Substitutions in a minibinder against an archaeal DUF35 protein

The target is a DUF35 domain-containing protein from Archaea, possibly a single domain of it: MGEVSRFWRESVHRYRLMGNQCGNCKRIFFPPRDVCPICHRESIGKMKEFTLSGNGTIESFSVVHDVPPAFTRQRPYIIAIIRLDDGPSVTGQIVDSDPGEVEMGKRVTSVFRRVAQEGESGIIEYGYKFVLA

The starting minibinder is: HSAKVRRSLALLVPLFEEARARGRPVYVEHNMPLDDDGEVEITLTLAFEGFKSARDLVRYVLRRVRRALQ

This is the structural model for those sequences.
């Protein structure tokens, strides 16, 4: 339970698309790294916060159905690998579009949307999603 | 295999593991490039319950990629 709670708090970087940049090689990472995987020791103390723009292109995507297509009454959801203009590739849900509108190579931009409503308290959590640009 | 193919597989594995953990049938229409050039692509229809493990799913997808590149 403590690891789960800490994990949720540290997930803020993923909800805000905040990564970091190595001050040595200038490469940008998401999620943020304590040490640059390229520069190693020379990057210690040189990783600075970087807010990713959220603009990118669809590299690959999956249309996910919980039941066989003949019986689907649920709206399928679309999960994609997005190549961000800033360099990193990230996984994100594509929302506000039908599956037929989604193609590899299309432009997307990030939006912050509701993730889930927690219990009867009505606490709403937000996270990043992507919409066709 | 190319970096784009590897990232595409990294998308599928968590979806498969989640579906297995929930014990529910999941069907996925997966769209991916065949190499880093991205000029050629494939769409795979994957019924997750037909695979015994994530390894079997990955092996199937890689086999389809290799066949499509021939």
């Amino acid at each position: 339970m403590g690891e789960v709670s800490r994990f949720w708090r540290e997930s803020v970087h993923r909800y805000r698309l905040m990564g970091n940049q190595c001050g040595n090689c200038k490469r940008i990472f998401f999620p943020p790294r304590d040490v640059c995987p390229i520069c190693h020791r020379e990057s210690i103390g040189k990783m600075k916060e970087f807010t990713l723009s959220g603009n990118g292109t669809i590299e690959s995507f999956s249309v996910v159905h919980d039941v066989p297509p003949a019986f689907t009454r649920q709206r399928p959801y679309i999960i994609a690998i997005i190549r961000l203009d800033d360099g990193p590739s990230v996984t994100g849900q594509i929302v506000d579009s039908d599956p037929g509108e989604v193609e590899m190579g299309k432009r997307v931009t990030s939006v912050f949307r509701r993730v889930a409503q927690e219990g009867e308290s009505g606490i709403i959590e937000y996270g990043y999603k992507f919409v066709l640009a | 295999h190319s970096a784009k193919v590897r990232r595409s597989l990294a998308l599928l594995v968590p979806l498969f593991e989640e579906a297995r953990a929930r014990g529910r049938p999941v069907y996925v229409e997966h769209n991916m490039p065949l190499d880093d050039d991205g000029e050629v692509e494939i769409t795979l229809t994957l019924a997750f319950e037909g695979f015994k493990s994530a390894r079997d799913l990955v092996r199937y997808v890689l086999r389809r990629v290799r066949r499509a590149l021939q």

All structures and binding effects here come from a model, and experiments might show something different.

We begin with p.Leu11Glu/p.His30Trp. Leu11, on the binder's first helix, rests against the target's Phe61, Ile79, Ala80 and Ile81, while His30, on its first strand, hydrogen-bonds to the target's Ser62. The predicted effect is strongly negative, and we keep the starting sequence as our working design. The model cannot place this variant reliably. Burying a carboxylate among hydrophobic groups is probably costly, though the bulky tryptophan could also interfere.

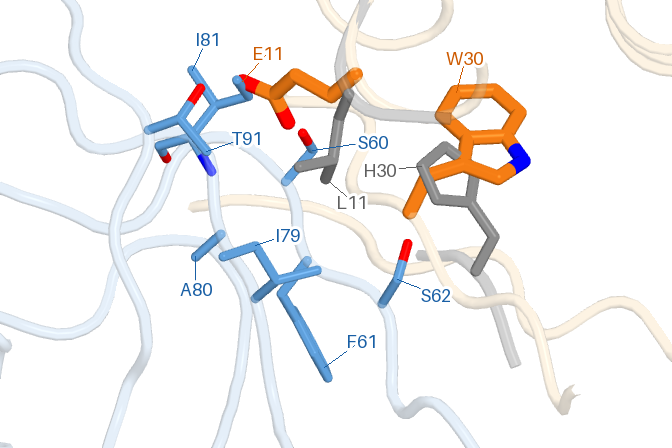
Here p.Leu11Glu/p.His30Trp is overlaid on the earlier pose near target Phe61, Ser62, Ile79 and Ile81, with old side chains gray, new ones orange and target residues blue. The close-ups each come from a single predicted structure, whose polar contacts are dashed; the text follows the consensus of the predictions, so the two can differ.

Next comes p.Arg7Asp/p.Met32Asp. Arg7, on the first helix, forms a salt bridge with target Glu59, although it also sits near the target's positive Arg83. Met32, on the first strand, only grazes target Ser60 and Met104. This variant ranks far worse, with no dependable binding arrangement. Aspartate at 7 would face Glu59 with a like charge, a plausible cause that we cannot separate from the change at 32.

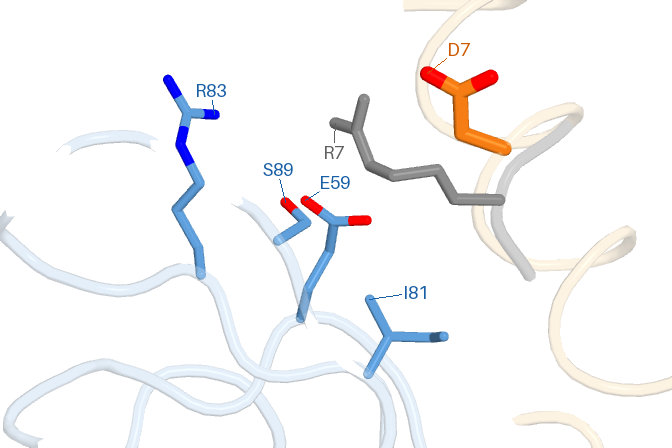
The p.Arg7Asp substitution is overlaid on the earlier pose beside target Glu59, Ile81, Arg83 and Ser89.

Now consider p.Tyr27Val/p.Asn31His, both on the first strand. Tyr27 pairs its backbone with target His65 and leans against His65 and Pro69. Asn31 pairs with target Phe61, makes a further hydrogen bond to that backbone, and touches Phe61 and Met104. The pair is predicted to stabilize the complex, and this becomes the working design. Both backbone pairings survive, and His31 still touches Phe61 and Met104, but the tyrosine's packing and the extra hydrogen bond disappear. The contacts alone do not explain the gain; perhaps valine's preference for strands contributes.

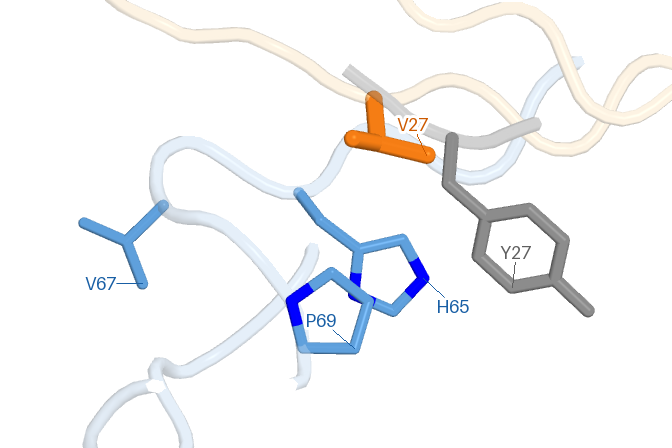
The p.Tyr27Val substitution is shown with target His65, Val67 and Pro69.

Staying on that strand, we take p.Val26Tyr/p.His31Arg. Val26 lightly brushes target Val64, His65 and Asp66, and His31 lies against Phe61 and Met104. The predicted effect is neutral, so neither substitution is kept. Tyr26 settles against Val64 and Asp66, Arg31 preserves the histidine's contacts, and binder His30 gains a hydrogen bond to the Phe61 backbone. Added contacts evidently need not improve a design.

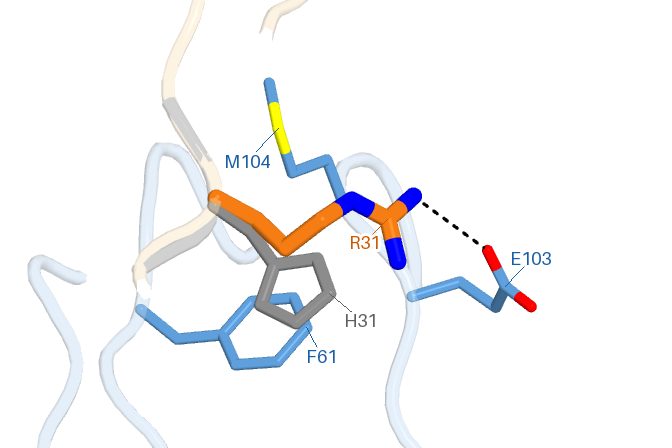
The p.His31Arg substitution is shown with target Phe61, Glu103 and Met104.

In p.Leu11Ala/p.Pro33Thr, we change the leucine that meets the target's hydrophobic patch around Ile79 and Ile81, along with a strand proline that touches target Met104. The variant is predicted to be very harmful, and its position on the target becomes uncertain. Alanine adds no charge but may leave a gap where leucine sat. Losing the rigid proline could matter too.

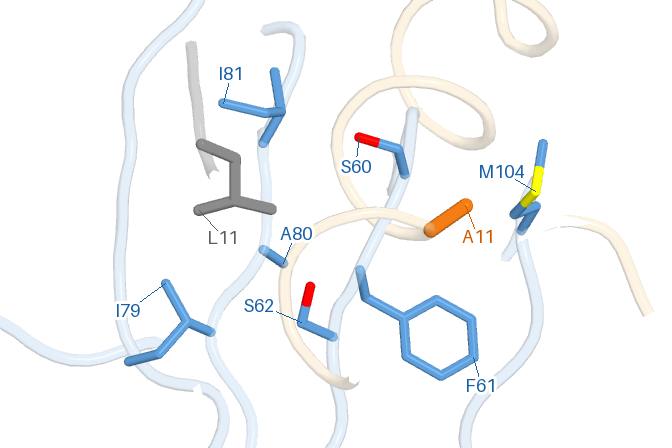
The p.Leu11Ala substitution is overlaid on the earlier pose near target Phe61, Ile79, Ala80 and Ile81.

Our next variant is p.Arg7Leu/p.Val26Thr. In the working design, Arg7 lies against target Ile81 and Ser89 as well as pairing with Glu59, while Val26 makes only glancing contact. The result ranks much worse, and no trustworthy complex emerges. Leucine lacks both arginine's reach and its charge, which makes it the likelier culprit, though the threonine is not cleared.

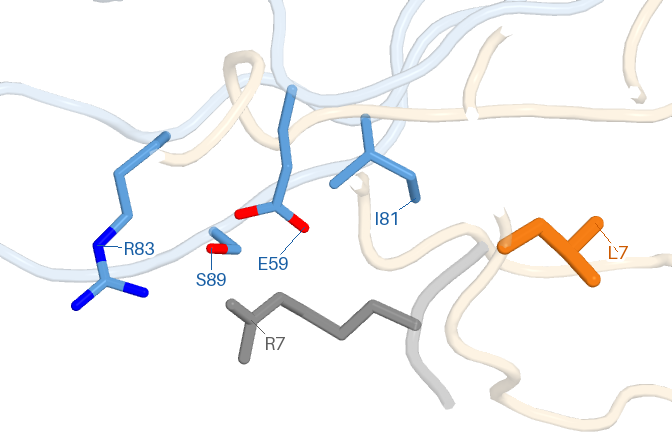
The p.Arg7Leu substitution is overlaid on the earlier pose among target Glu59, Ile81, Arg83 and Ser89.

With p.Ser8Leu/p.Pro33Leu, we replace a helix serine that just reaches target Ser60, and the proline beside target Met104. Together they are predicted to destabilize the complex severely, leaving the model unsure where the binder sits. Leucine might crowd the space at 8, or the strand may depend on proline's shape. Both Pro33 replacements have fared badly, but each had a companion.

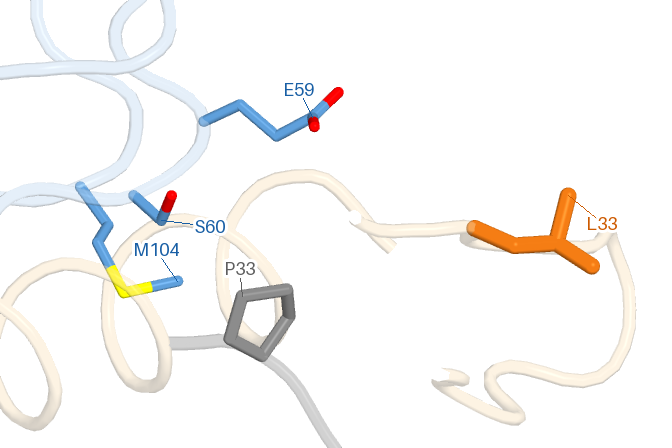
The p.Pro33Leu substitution is overlaid on the earlier pose near target Glu59, Ser60 and Met104.

We turn to p.Ser8Met/p.Leu15Ile, both on the first helix. Ser8 skims target Ser60, and Leu15 rests against target Val64. Here the predicted effect is negative. Met8 makes only faint contact with Ile81, and Ile15 still meets Val64, so the contacts offer little explanation. Isoleucine, branched close to the backbone, may suit the helix less well, or position 8 may prefer something small.

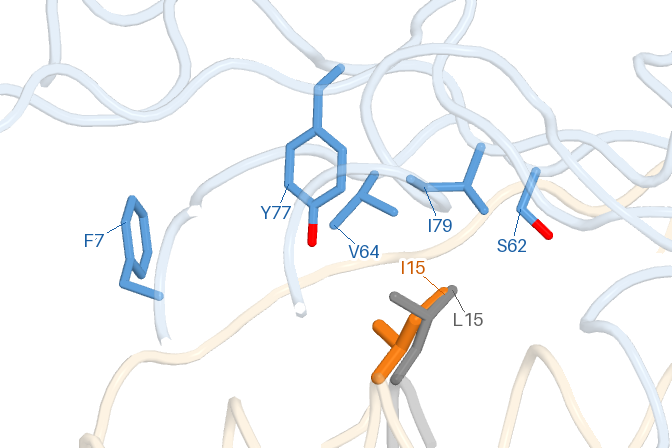
The p.Leu15Ile substitution is shown with target residues including Ser62, Val64, Tyr77 and Ile79.

Then we have p.Arg7Leu/p.His31Ile, which replaces the arginine spanning target Glu59, Ile81 and Ser89 and the histidine beside target Phe61 and Met104. This one ranks far below the working design and has no reliable placement. Leu7 has now appeared in two large losses with different partners. That strengthens the suspicion against it and leaves Ile31 hard to judge.

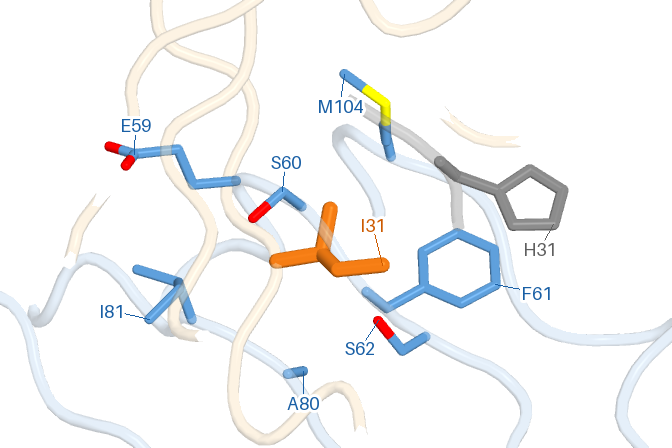
The p.His31Ile substitution is overlaid on the earlier pose near target Ser60, Phe61 and Met104.

In p.Arg7Gly/p.Glu18Ile, the same arginine changes along with Glu18, a helix residue that has no consistent contact with the target. The combination is predicted to be very harmful. The binder shifts, neither new residue holds a contact, and binder Leu15 loses target Val64. Glycine removes the side chain altogether and tends to loosen helices, either of which could unseat this one.

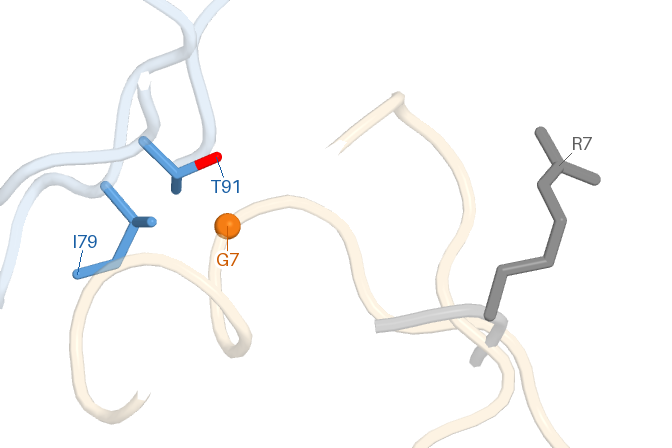
For p.Arg7Gly, the old binder is overlaid on the new pose, with target Ile79 and Thr91 drawn.

The variant p.Arg7Trp/p.Glu18Gln alters the same two positions: the arginine with its salt bridge and packing, and the glutamate with no steady partner. It is predicted to be harmless, though without a gain the working design stands. Trp7 lies against target Ile81 and Ser89 with no salt bridge, and Gln18 stays uninvolved. So the positive charge appears dispensable. A side chain large enough to cover that surface would account for arginine and tryptophan faring better than aspartate, leucine and glycine.

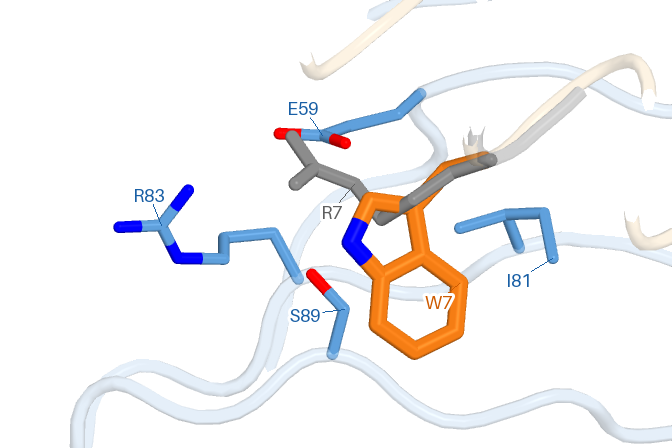
The p.Arg7Trp substitution is shown with target Glu59, Ile81, Arg83 and Ser89.

Now take p.Leu11Phe/p.Arg22Tyr. Leu11 sits against target Phe61, Ile79, Ala80 and Ile81, whereas Arg22, farther along the helix, has no lasting target contact. The variant ranks worse. Phe11 keeps Ile79 but trades the other neighbors for Ser62 and Thr91, and Tyr22 grazes target Gly2 and Glu3. Binder Pro14 reaches target Phe7 and binder Pro33 reaches Glu59 and Ser60, yet Leu15 loses Val64. The ring may be too bulky to seat the helix as leucine does.

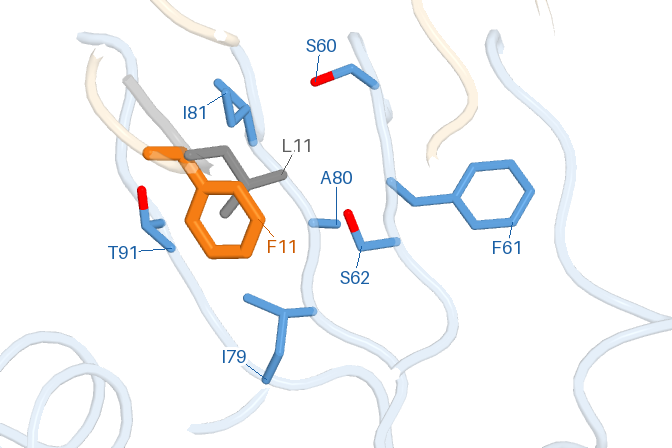
The p.Leu11Phe substitution is shown with target residues including Phe61, Ser62, Ile79, Ile81 and Thr91.

We move to p.Arg22Leu/p.Pro25Ala. Arg22 has no steady partner, and Pro25, in the loop before the first strand, touches target Pro68. The ranking is essentially unchanged, and we leave both substitutions behind. Leu22 finds no partner either, and Ala25 only brushes target Asp66. Binder Ser8 and His31 gain hydrogen bonds to target Ser60, while Glu39 takes over from Glu41 against target Met104. These small exchanges may simply balance out.

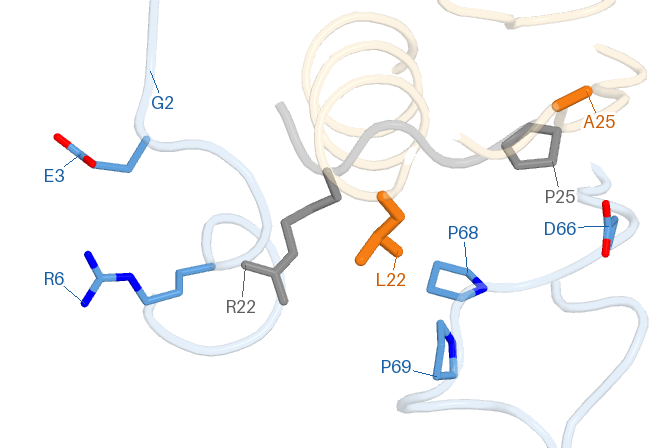
The p.Arg22Leu/p.Pro25Ala pair is shown with target residues including Glu3, Arg6, Asp66 and Pro68.

Next is p.Pro14Ala/p.Glu29Gln. Pro14 lies within the first helix without a steady target contact, and Glu29 pairs its backbone with target Val63. This pair is predicted to be helpful, and it becomes the working design. Gln29 keeps the pairing and adds a hydrogen bond to target His65. Binder Ser8 bonds to Ser60 and His30 to the Phe61 backbone, while Leu11 gives up Phe61 and Ala80. Ala14 holds no target contact, but replacing proline may make the helix more regular. Either substitution could supply the gain.

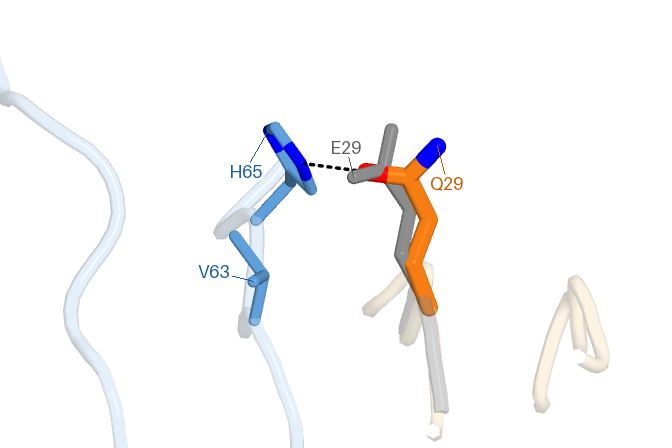
The p.Glu29Gln substitution is shown with target Val63 and His65.

Back on the strand, we try p.Val27Ala/p.His30Pro. Val27 pairs its backbone with target His65, while His30 touches target Phe61 and hydrogen-bonds to its backbone and to Ser62. The predicted effect is sharply negative, with the binder's placement left in doubt. Proline lacks a backbone NH and distorts strands, so it probably disrupts the pairing. Alanine also favors strands less than valine does.

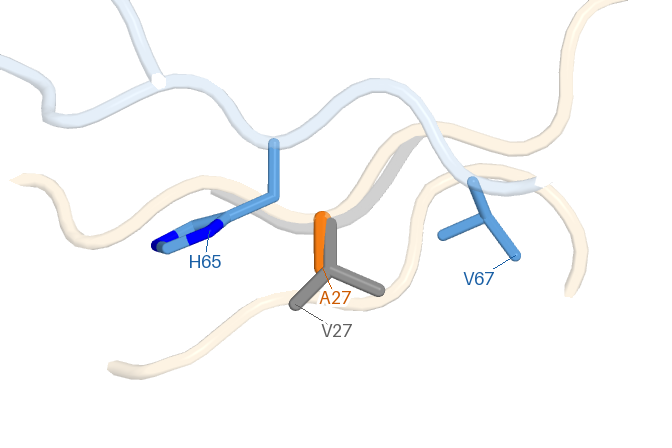
The p.Val27Ala substitution is overlaid on the earlier pose beside target His65 and Val67.

In p.Lys4His/p.Pro25Ala, we change a helix lysine lying against target Glu59, and the loop proline, which now touches target Val67 and hydrogen-bonds to it backbone to backbone. The variant ranks about level with the working design and is not adopted. His4 and Ala25 keep those contacts, although binder Arg24 loses its salt bridge with target Asp66. The bond to Val67 uses the backbone, which may be why alanine serves equally well.

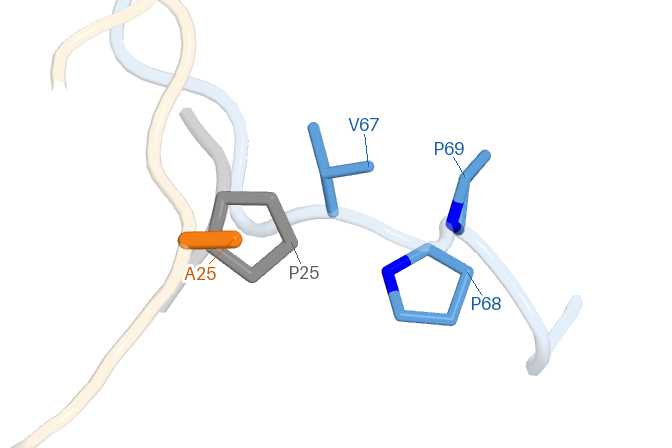
The p.Pro25Ala substitution is shown with target Val67, Pro68 and Pro69.

The best design overall therefore carries p.Pro14Ala/p.Tyr27Val/p.Glu29Gln/p.Asn31His. It ranks far better than the start, and its interface is predicted with confidence.

Its sequence is: HSAKVRRSLALLVALFEEARARGRPVVVQHHMPLDDDGEVEITLTLAFEGFKSARDLVRYVLRRVRRALQ

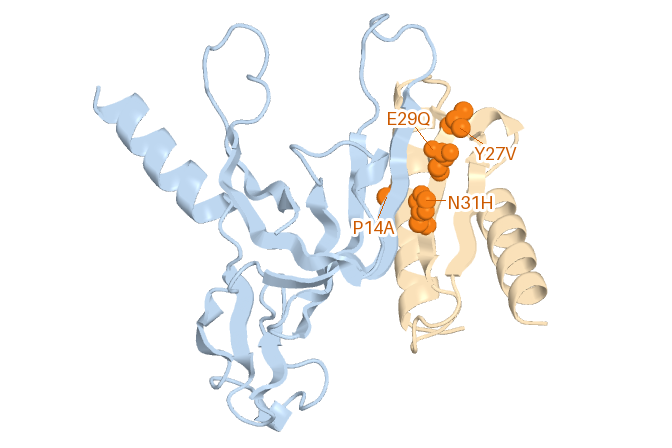
The final complex shows the target in pale blue, the binder in pale orange and the side chains that differ from the start as orange spheres.

So what does this target want? The predictions favor a binder strand paired along its edge, with binder positions 25, 27, 29 and 31 bonding to the backbones of target Val67, His65, Val63 and Phe61. Along that strand they favor valine at 27, valine at 28 against target Ser62 and Val64, glutamine at 29 reaching His65, and histidine at 30 bonding to Ser62. At 31, histidine or arginine can lie against Phe61 and Met104.

On the helix, the predictions favor a large side chain at 7 over target Ile81 and Ser89, a small polar one at 8 near Ser60, leucine at 11 against Ile79 and Ile81, leucine at 15 against Val64, and alanine over proline at 14. They argue against shrinking residue 7, making residue 11 charged, tiny or aromatic, putting proline or tryptophan at 30, and replacing Pro33. Because every variant changes two residues, each of these preferences remains an inference.